Design review: a nanobody against an MBL fold metallo-hydrolase

The target is an MBL fold metallo-hydrolase from a Gemmatimonadota bacterium; the stretch used here may be only one of its domains.

Target sequence: MSAFKPQQRHLAIDDRTFHFVSYEAHPPNERRGELGGPAMWYLMVEGRRCPAVAYDPAQELEDVDRALTRWVHANALAPAATTPPS

Starting nanobody, numbered sequentially along the chain: QVQLQESGGGLVQAGGSLRLSCAASGSTSGIITMGWYRQAPGKQRELVAAITSVGVPGYANSVKGRFTISRDNAANTVYLQMNSLKPEDTAVYYCNVDAFVSPLRLERYWGQGTQVTVSS

Here is the predicted structure of the unmutated complex.
């Protein structure tokens, strides 16, 4: 089996650029406080990688971009910082 | 601004089970990763389990097969089912979330901790 090669996507959503990288299944990383897990796409943010959606090697890039865009709207473009505590 | 409230800790005999819960409140729509850390006296805090916004769990090797993490996104609540407990699982368990508090700004929040004590 050949080695997994990370893929990158740069998506322009709501006048912002989001940088995604795919990573293969991997063991826990204590230095980053990350558990191991299956292959996923990660949003690169503030020097951290934030897990987004599962990686599927059979998925077309158009479908990947659609899934990442949905994830961005649901998560990374979350509500304004002025939301009062409840 | 996310507040976390843990519950479900207590004293249990070895081989027993406990279920921890952590409810998130406040600005919860940006929550992406929810999880549990633990810290025993004299030891460093260690990551136990986490679950992603799409429901993908991950576990520390020491708890695989014994602990199960799950989340209820509608209730903004994460659970840790702890089975086959051992005395070495004794620790304060902390709920943790990573949340976007504004676009592309990720913050980390912690609960107050709940004590789990496993007697031999």
């Amino acid at each position: 089996m050949s080695a997994f090669k990370p893929q990158q996507r740069h998506l322009a959503i709501d006048d912002r650029t989001f940088h995604f990288v795919s990573y293969e299944a991997h063991p826990p990383n204590e230095r980053r406080g990350e558990l191991g897990g299956p292959a996923m796409w990660y949003l690169m943010v503030e020097g951290r990688r934030c897990p987004a959606v599962a990686y599927d090697p059979a998925q077309e890039l158009e479908d990947v971009d659609r899934a990442l865009t949905r994830w961005v709207h649901a998560n990374a473009l979350a509500p304004a910082a002025t939301t009062p505590p409840s | 601004q996310v507040q976390l409230q843990e519950s479900g800790g207590g004293l249990v005999q070895a081989g027993g089970s406990l279920r921890l819960s952590c409810a998130a409140s406040g600005s919860t729509s940006g929550i992406i990763t929810m999880g549990w850390y633990r810290q025993a006296p004299g030891k460093q805090r260690e990551l136990v389990a986490a679950i992603t916004s799409v429901g993908v769990p991950g576990y520390a090797n020491s708890v695989k097969g014994r602990f199960t993490i799950s989340r209820d996104n509608a209730a903004n609540t994460v659970y840790l089912q702890m089975n086959s407990l051992k005395p070495e699982d004794t620790a304060v368990y902390y709920c943790n979330v990573d949340a976007f508090v504004s676009p592309l700004r990720l913050e980390r929040y912690w609960g107050q901790g709940t004590q789990v004590t496993v007697s031999s």

Every structure here, like every change in binding, was computed, not measured.

The first mutant carried p.Ile32Val + p.Glu107Gly, and its predicted grip on the target tightened. Residue 32 sits in CDR1 and residue 107 in CDR3. The starting design had no reliable placement on the target, so there were no old contacts to compare. In the new model, Val32 lay against target Cys50 and Asn75, while Gly107 made no lasting contact. The modest, greasy valine suits that spot, but the two edits came together and neither can claim the gain. Both were carried forward.

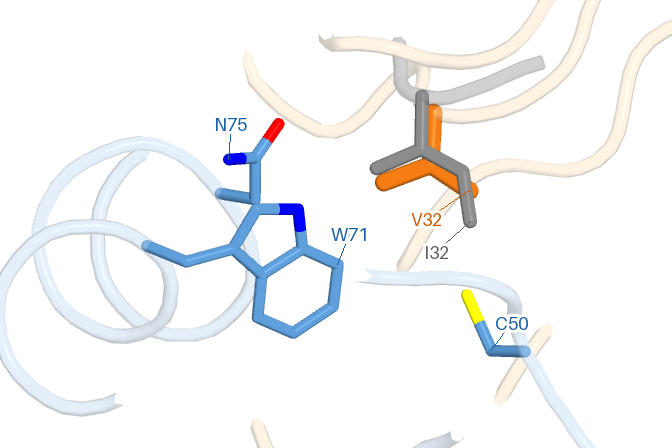
p.Ile32Val, with the old side chain in gray, the new one in orange and target residues Cys50, Trp71 and Asn75 in blue. Each close-up shows one of several predicted models, with close polar atoms joined by dashes; some don't hold up in repeat predictions, and the text doesn't count them.

Judged against the incumbent, p.Ala99Arg was predicted to confer improved binding. Position 99 is in CDR3. The alanine had made no steady contact; the arginine grazed target Pro79. Elsewhere, the binder's Arg105 lost its salt bridge with target Glu46. A longer side chain can reach further, which may have helped, but so slight a touch explains little of the gain. The edit was kept.

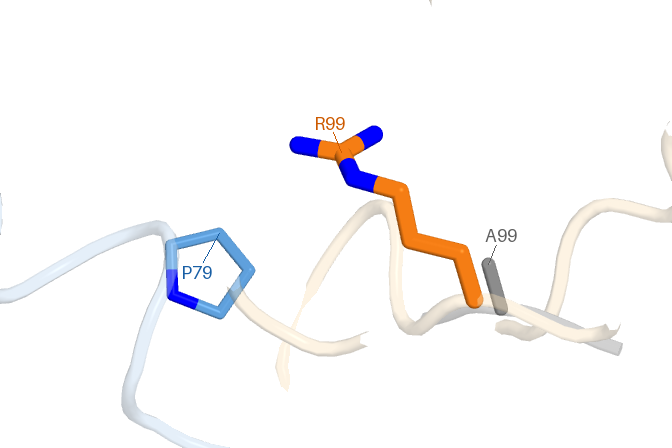
p.Ala99Arg beside target Pro79.

The p.Ser53Leu + p.Phe100Ser mutant was built from the incumbent and was predicted to be a far weaker binder. Ser53, in CDR2, had hydrogen-bonded to target Trp71. Phe100, in CDR3, had rested on target Leu43, Cys50, Trp71, Asn75 and Ala76. Neither replacement had a trustworthy placement in the new model. Losing a large aromatic side chain from a mostly greasy patch probably hurt, though the pair cannot be separated. The incumbent stood.

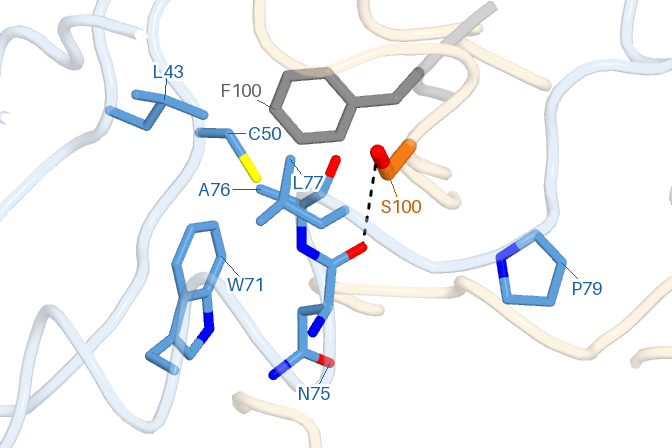
p.Phe100Ser, with target residues Leu43, Cys50, Trp71, Asn75, Ala76, Leu77 and Pro79.

If p.Gly58Tyr + p.Arg99Phe had gone ahead, the incumbent would have remained much the better binder, by prediction. In CDR2, Gly58 had brushed target Leu35 and Gly36; Tyr58 instead lay on target Gly37 and hydrogen-bonded to target Tyr42. In CDR3, Phe99 lost the light touch that Arg99 had on target Pro79. The new tyrosine contacts did not rescue the mutant. Its bulk, where glycine had been, may have disturbed the fit, but the contacts do not settle which edit did the harm. Neither was adopted.

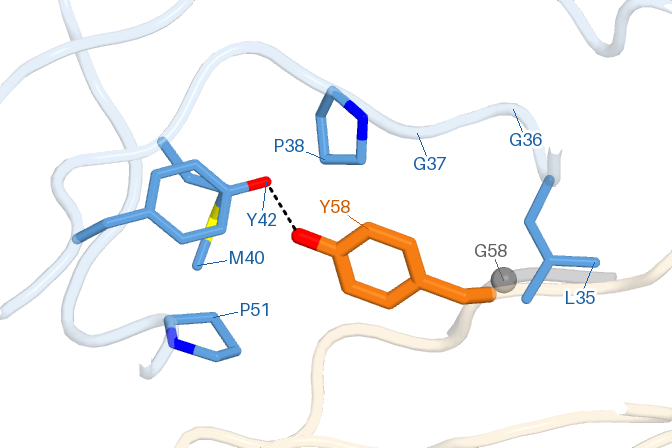
p.Gly58Tyr, with target residues Leu35, Gly36, Gly37, Pro38, Met40, Tyr42 and Pro51.

Next came p.Ser53Thr alone; relative to the incumbent, predicted binding deteriorated. The CDR2 serine's hydrogen bond to target Trp71 disappeared, and the threonine only skimmed target Asn75. This edit stood by itself, so the loss belongs to it. Threonine can also hydrogen-bond but is slightly bulkier, and the missing bond is a likely reason for the decline. Ser53 was retained.

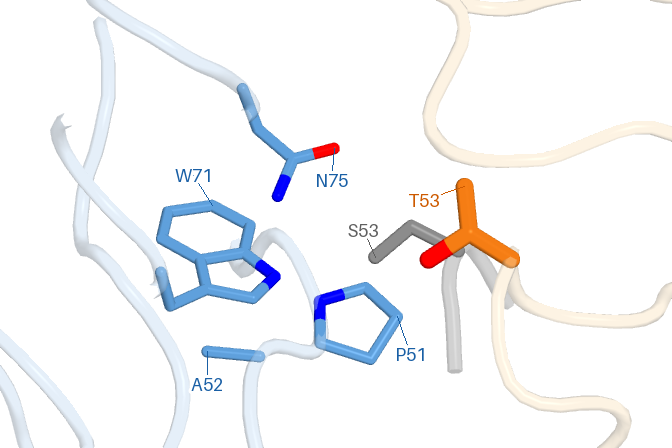
p.Ser53Thr, with target residues Pro51, Ala52, Trp71 and Asn75.

With p.Thr33Ile + p.Val54Thr + p.Arg108Glu, the binder was predicted to hold the target more tightly. In CDR1, Ile33 settled on target Pro51, which Thr33 had hardly met. In CDR2, Thr54 kept slight contacts with target Ala52 and Trp71 but lost the one with Met40. In CDR3, Arg108 had sat near target Arg48, like charge facing like; Glu108 made no steady contact. Unchanged Ser53 swapped its hydrogen bond from target Trp71 to Asn75. Added greasy contact and relief of the charge clash both fit the gain, but nothing here separates the three. All were carried forward.

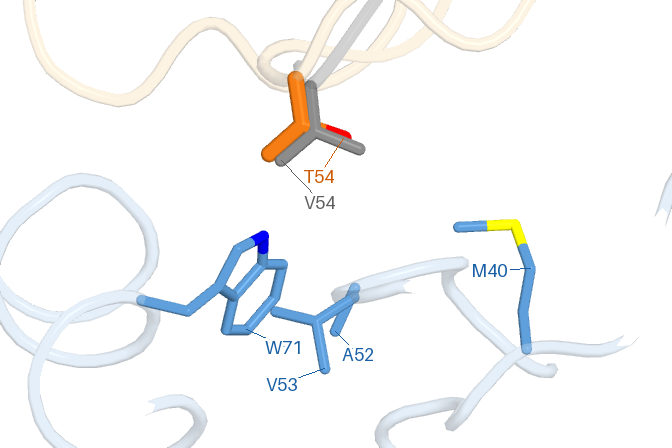
p.Val54Thr, with target residues Met40, Ala52, Val53 and Trp71.

The predicted grip of the p.Leu104Gly mutant on the target loosened. In CDR3, Leu104 had pressed against target Phe18 and Leu43. Gly104 kept only its backbone to offer, forming a backbone-to-backbone hydrogen bond with target Ala76. The binder's Pro103 and Arg105 also lost their packing on target Phe18 and Glu46, and the binder's Glu46 came near target Glu30, two negative charges together. Since this was a lone edit, losing the leucine side chain is the likely root of the decline. Leu104 stayed.

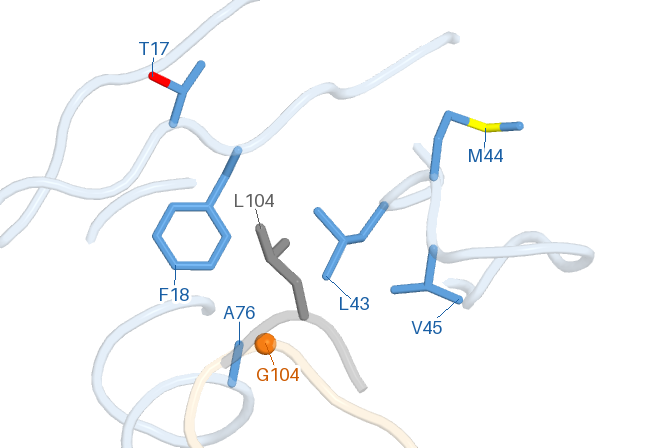
p.Leu104Gly, with target residues Thr17, Phe18, Leu43, Met44, Val45 and Ala76.

Judged against the incumbent, p.Ser29Gly + p.Phe100Tyr was predicted to confer much diminished binding. Ser29, in CDR1, had rested on target Ala78; Phe100, in CDR3, had covered target Leu43, Cys50, Trp71, Asn75, Ala76 and Pro79. After the edits, neither position could be placed with confidence. Tyrosine is still aromatic but carries a polar hydroxyl, which may sit poorly in this largely greasy patch. The serine edit may share the blame. The incumbent was unchanged.

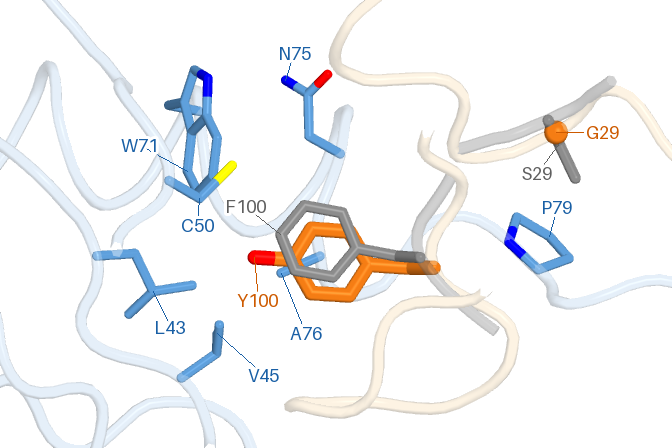
p.Ser29Gly and p.Phe100Tyr, with target residues Leu43, Val45, Cys50, Trp71, Asn75, Ala76 and Pro79.

The p.Gly30Asn + p.Val56Leu + p.Leu106Met mutant was built from the incumbent and was predicted to be far the weaker binder. In CDR1, Asn30 gained packing on target Asn75 and a side-chain hydrogen bond to its backbone. In CDR2, Leu56 kept target Met40 but gave up Pro38. In CDR3, Met106 still covered target Val45 and Cys50, and its backbone bonded to Glu46. Meanwhile, the binder's Ser29, Pro103 and Arg105 lost their packing on target Ala78, Phe18 and Glu46. Those losses may outweigh the gains, but the three edits cannot be told apart. None was kept.

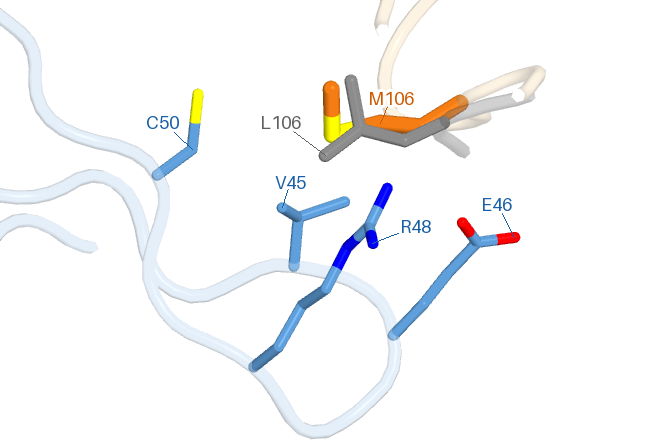
p.Leu106Met, with target residues Val45, Glu46, Arg48 and Cys50.

If p.Gly55Leu had gone ahead, the incumbent would have been roughly matched as a binder, by prediction. Position 55 is in CDR2, and neither the glycine nor the leucine had a steady contact with the target. A greasy side chain with nothing to rest on would be expected to add little. With no gain to bank, the glycine remained.

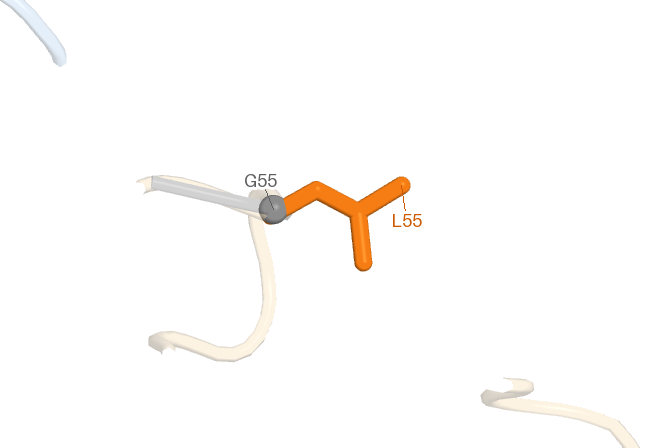
p.Gly55Leu, where no target residue lies close enough to be drawn.

Next was p.Ile33Gly + p.Ser53Gln; relative to the incumbent, predicted binding deteriorated. In CDR1, Gly33 lost the packing of Ile33 on target Pro51. In CDR2, Gln53 lost serine's hydrogen bond to target Asn75 and merely brushed Trp71 and Asn75. Around them, the binder's Val32 moved from target Trp71 to Asn75, Val56 left Met40 and Leu106 left Cys50. Removing a greasy side chain from beside a proline plausibly cost something, but the glutamine could have contributed. Both edits were dropped.

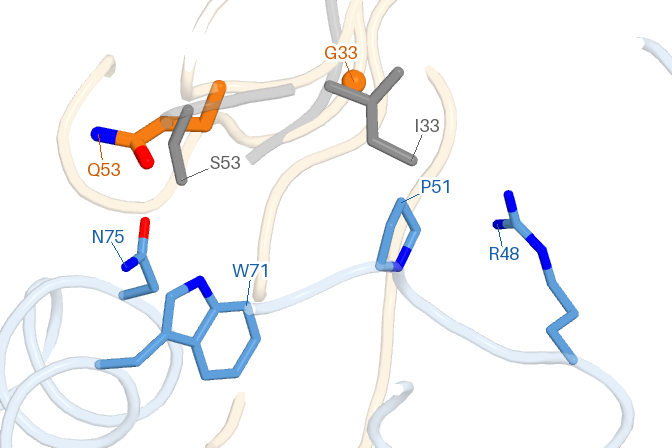
p.Ile33Gly and p.Ser53Gln, with target residues Arg48, Pro51, Trp71 and Asn75.

With p.Val32Ile + p.Ile33Thr + p.Arg99Ala, the binder was predicted to hold the target less tightly. In CDR1, Ile32 rested on target Pro51, Trp71 and Asn75 but no longer on Cys50, while Thr33 barely met Pro51. In CDR3, Ala99 lost the packing Arg99 had by then gained on target Pro79. Ser53's hydrogen bond returned from target Asn75 to Trp71, and Pro103 came off Phe18. Shorter or more polar side chains at 33 and 99 may explain the drop, though no single edit is isolated. The incumbent held.

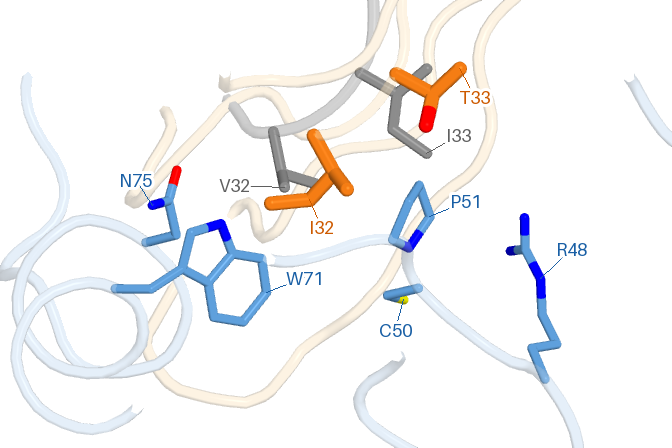
p.Val32Ile and p.Ile33Thr, with target residues Arg48, Cys50, Pro51, Trp71 and Asn75.

The predicted grip of the p.Ser53Arg + p.Asp98Asn mutant loosened greatly. In CDR2, Arg53 preserved the hydrogen bond to target Asn75. In CDR3, Asp98 had formed a salt bridge with target Arg48; uncharged Asn98 could offer only a hydrogen bond. The binder's Val32 also traded target Trp71 for Asn75, while Pro103 and Leu106 lost Phe18 and Cys50. The missing charge pair is a reasonable suspect, but the bulky arginine cannot be cleared. Ser53 and Asp98 stayed.

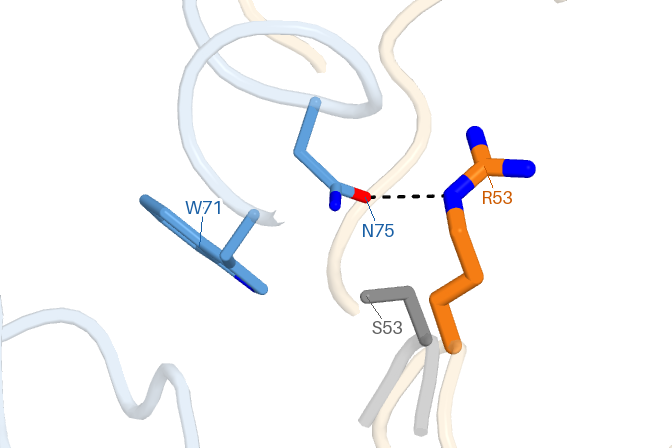
p.Ser53Arg, with target residues Trp71 and Asn75.

Judged against the incumbent, p.Tyr59Ser + p.Leu106Phe was predicted to confer diminished binding. In CDR2, Ser59 kept the same faint contacts as Tyr59, with target Pro28, Leu35 and Gly36. In CDR3, Phe106 still covered target Val45 and Cys50. The one recorded loss was the binder's Val32 leaving target Trp71. That is thin evidence, and the contacts do not really explain the result. Neither edit advanced.

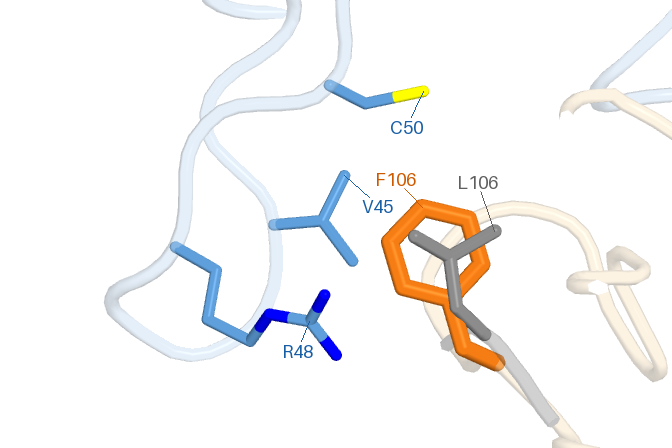
p.Leu106Phe, in the mutant that also carried p.Tyr59Ser, with target residues Val45, Arg48 and Cys50.

The p.Ser53Asp + p.Leu106Phe mutant was built from the incumbent and was predicted to be the weaker binder. In CDR2, Asp53 hydrogen-bonded to both target Trp71 and Asn75 and packed on the latter. In CDR3, Phe106 kept target Val45 and Cys50 and added Arg48. On contacts alone this looked richer, so they leave the decline unexplained. The incumbent was not replaced.

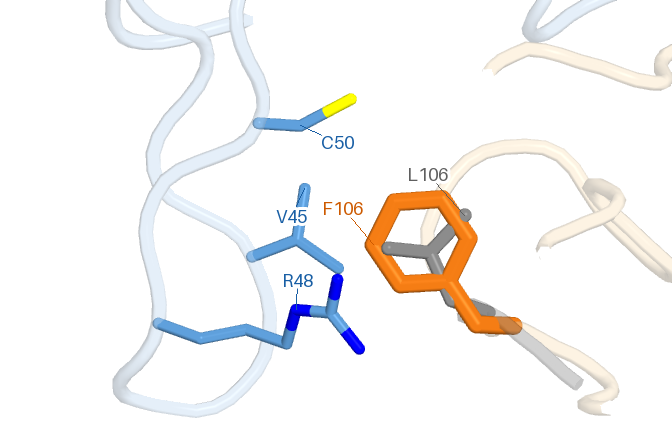
p.Leu106Phe, in the mutant that also carried p.Ser53Asp, with target residues Val45, Arg48 and Cys50.

If p.Pro103Val had gone ahead, the incumbent would have remained the better binder, by prediction. In CDR3, Val103 rested on the same target residues as Pro103: Arg16, Phe18 and Leu77. The contacts therefore do not explain the loss. Proline is the more rigid residue, which might matter, but that is only a guess. Pro103 was kept.

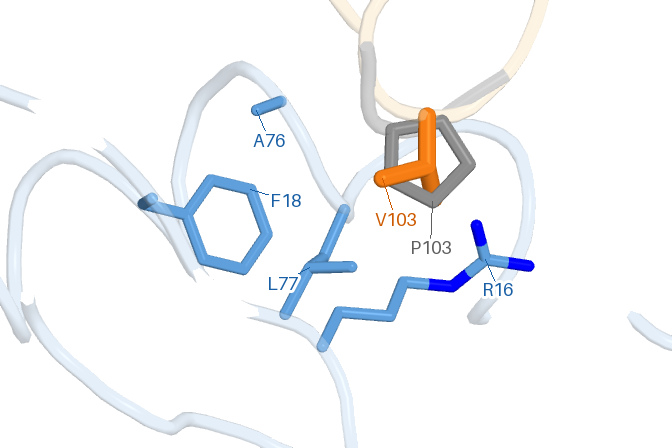
p.Pro103Val, with target residues Arg16, Phe18, Ala76 and Leu77.

The overall best was thus the mutant combining p.Ile32Val, p.Thr33Ile, p.Val54Thr, p.Ala99Arg, p.Glu107Gly and p.Arg108Glu. It was predicted to bind far better than the starting design, through an interface modelled with moderate confidence.

Final nanobody: QVQLQESGGGLVQAGGSLRLSCAASGSTSGIVIMGWYRQAPGKQRELVAAITSTGVPGYANSVKGRFTISRDNAANTVYLQMNSLKPEDTAVYYCNVDRFVSPLRLGEYWGQGTQVTVSS

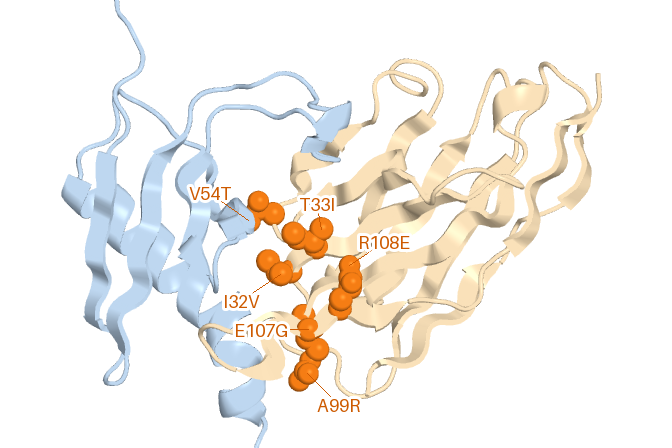
The whole final complex, target in pale blue and binder in pale orange, with the side chains that differ from the start as orange spheres.

The predictions favor a binder that meets this target with a greasy CDR3 flanked by a few polar anchors. At 100, keep phenylalanine, which spans target Leu43 to Pro79; serine and tyrosine both came with steep predicted losses, though each had a partner edit. At 104, keep leucine, since glycine alone weakened the prediction. At 103, proline was favored over valine, for reasons the contacts do not show. At 106, leucine remains the safest choice; methionine and phenylalanine appeared only in weaker mutants, never alone.

In CDR1, valine at 32 and isoleucine at 33 suit the surface around target Cys50, Trp71 and Pro51, although their effects were never isolated. At 53, serine outlasted every replacement tried. Only threonine was tested alone, and a retained hydrogen bond did not save the arginine or aspartate mutants.

For charge, keep Asp98 facing target Arg48 and Arg105 facing target Glu46, and avoid positive charge at 108, near that same Arg48. Arginine at 99 was favored over alanine when tested alone. Avoid trading away established packing for a new hydrogen bond, and do not expect much from bulk at 55, where there is no target surface to meet.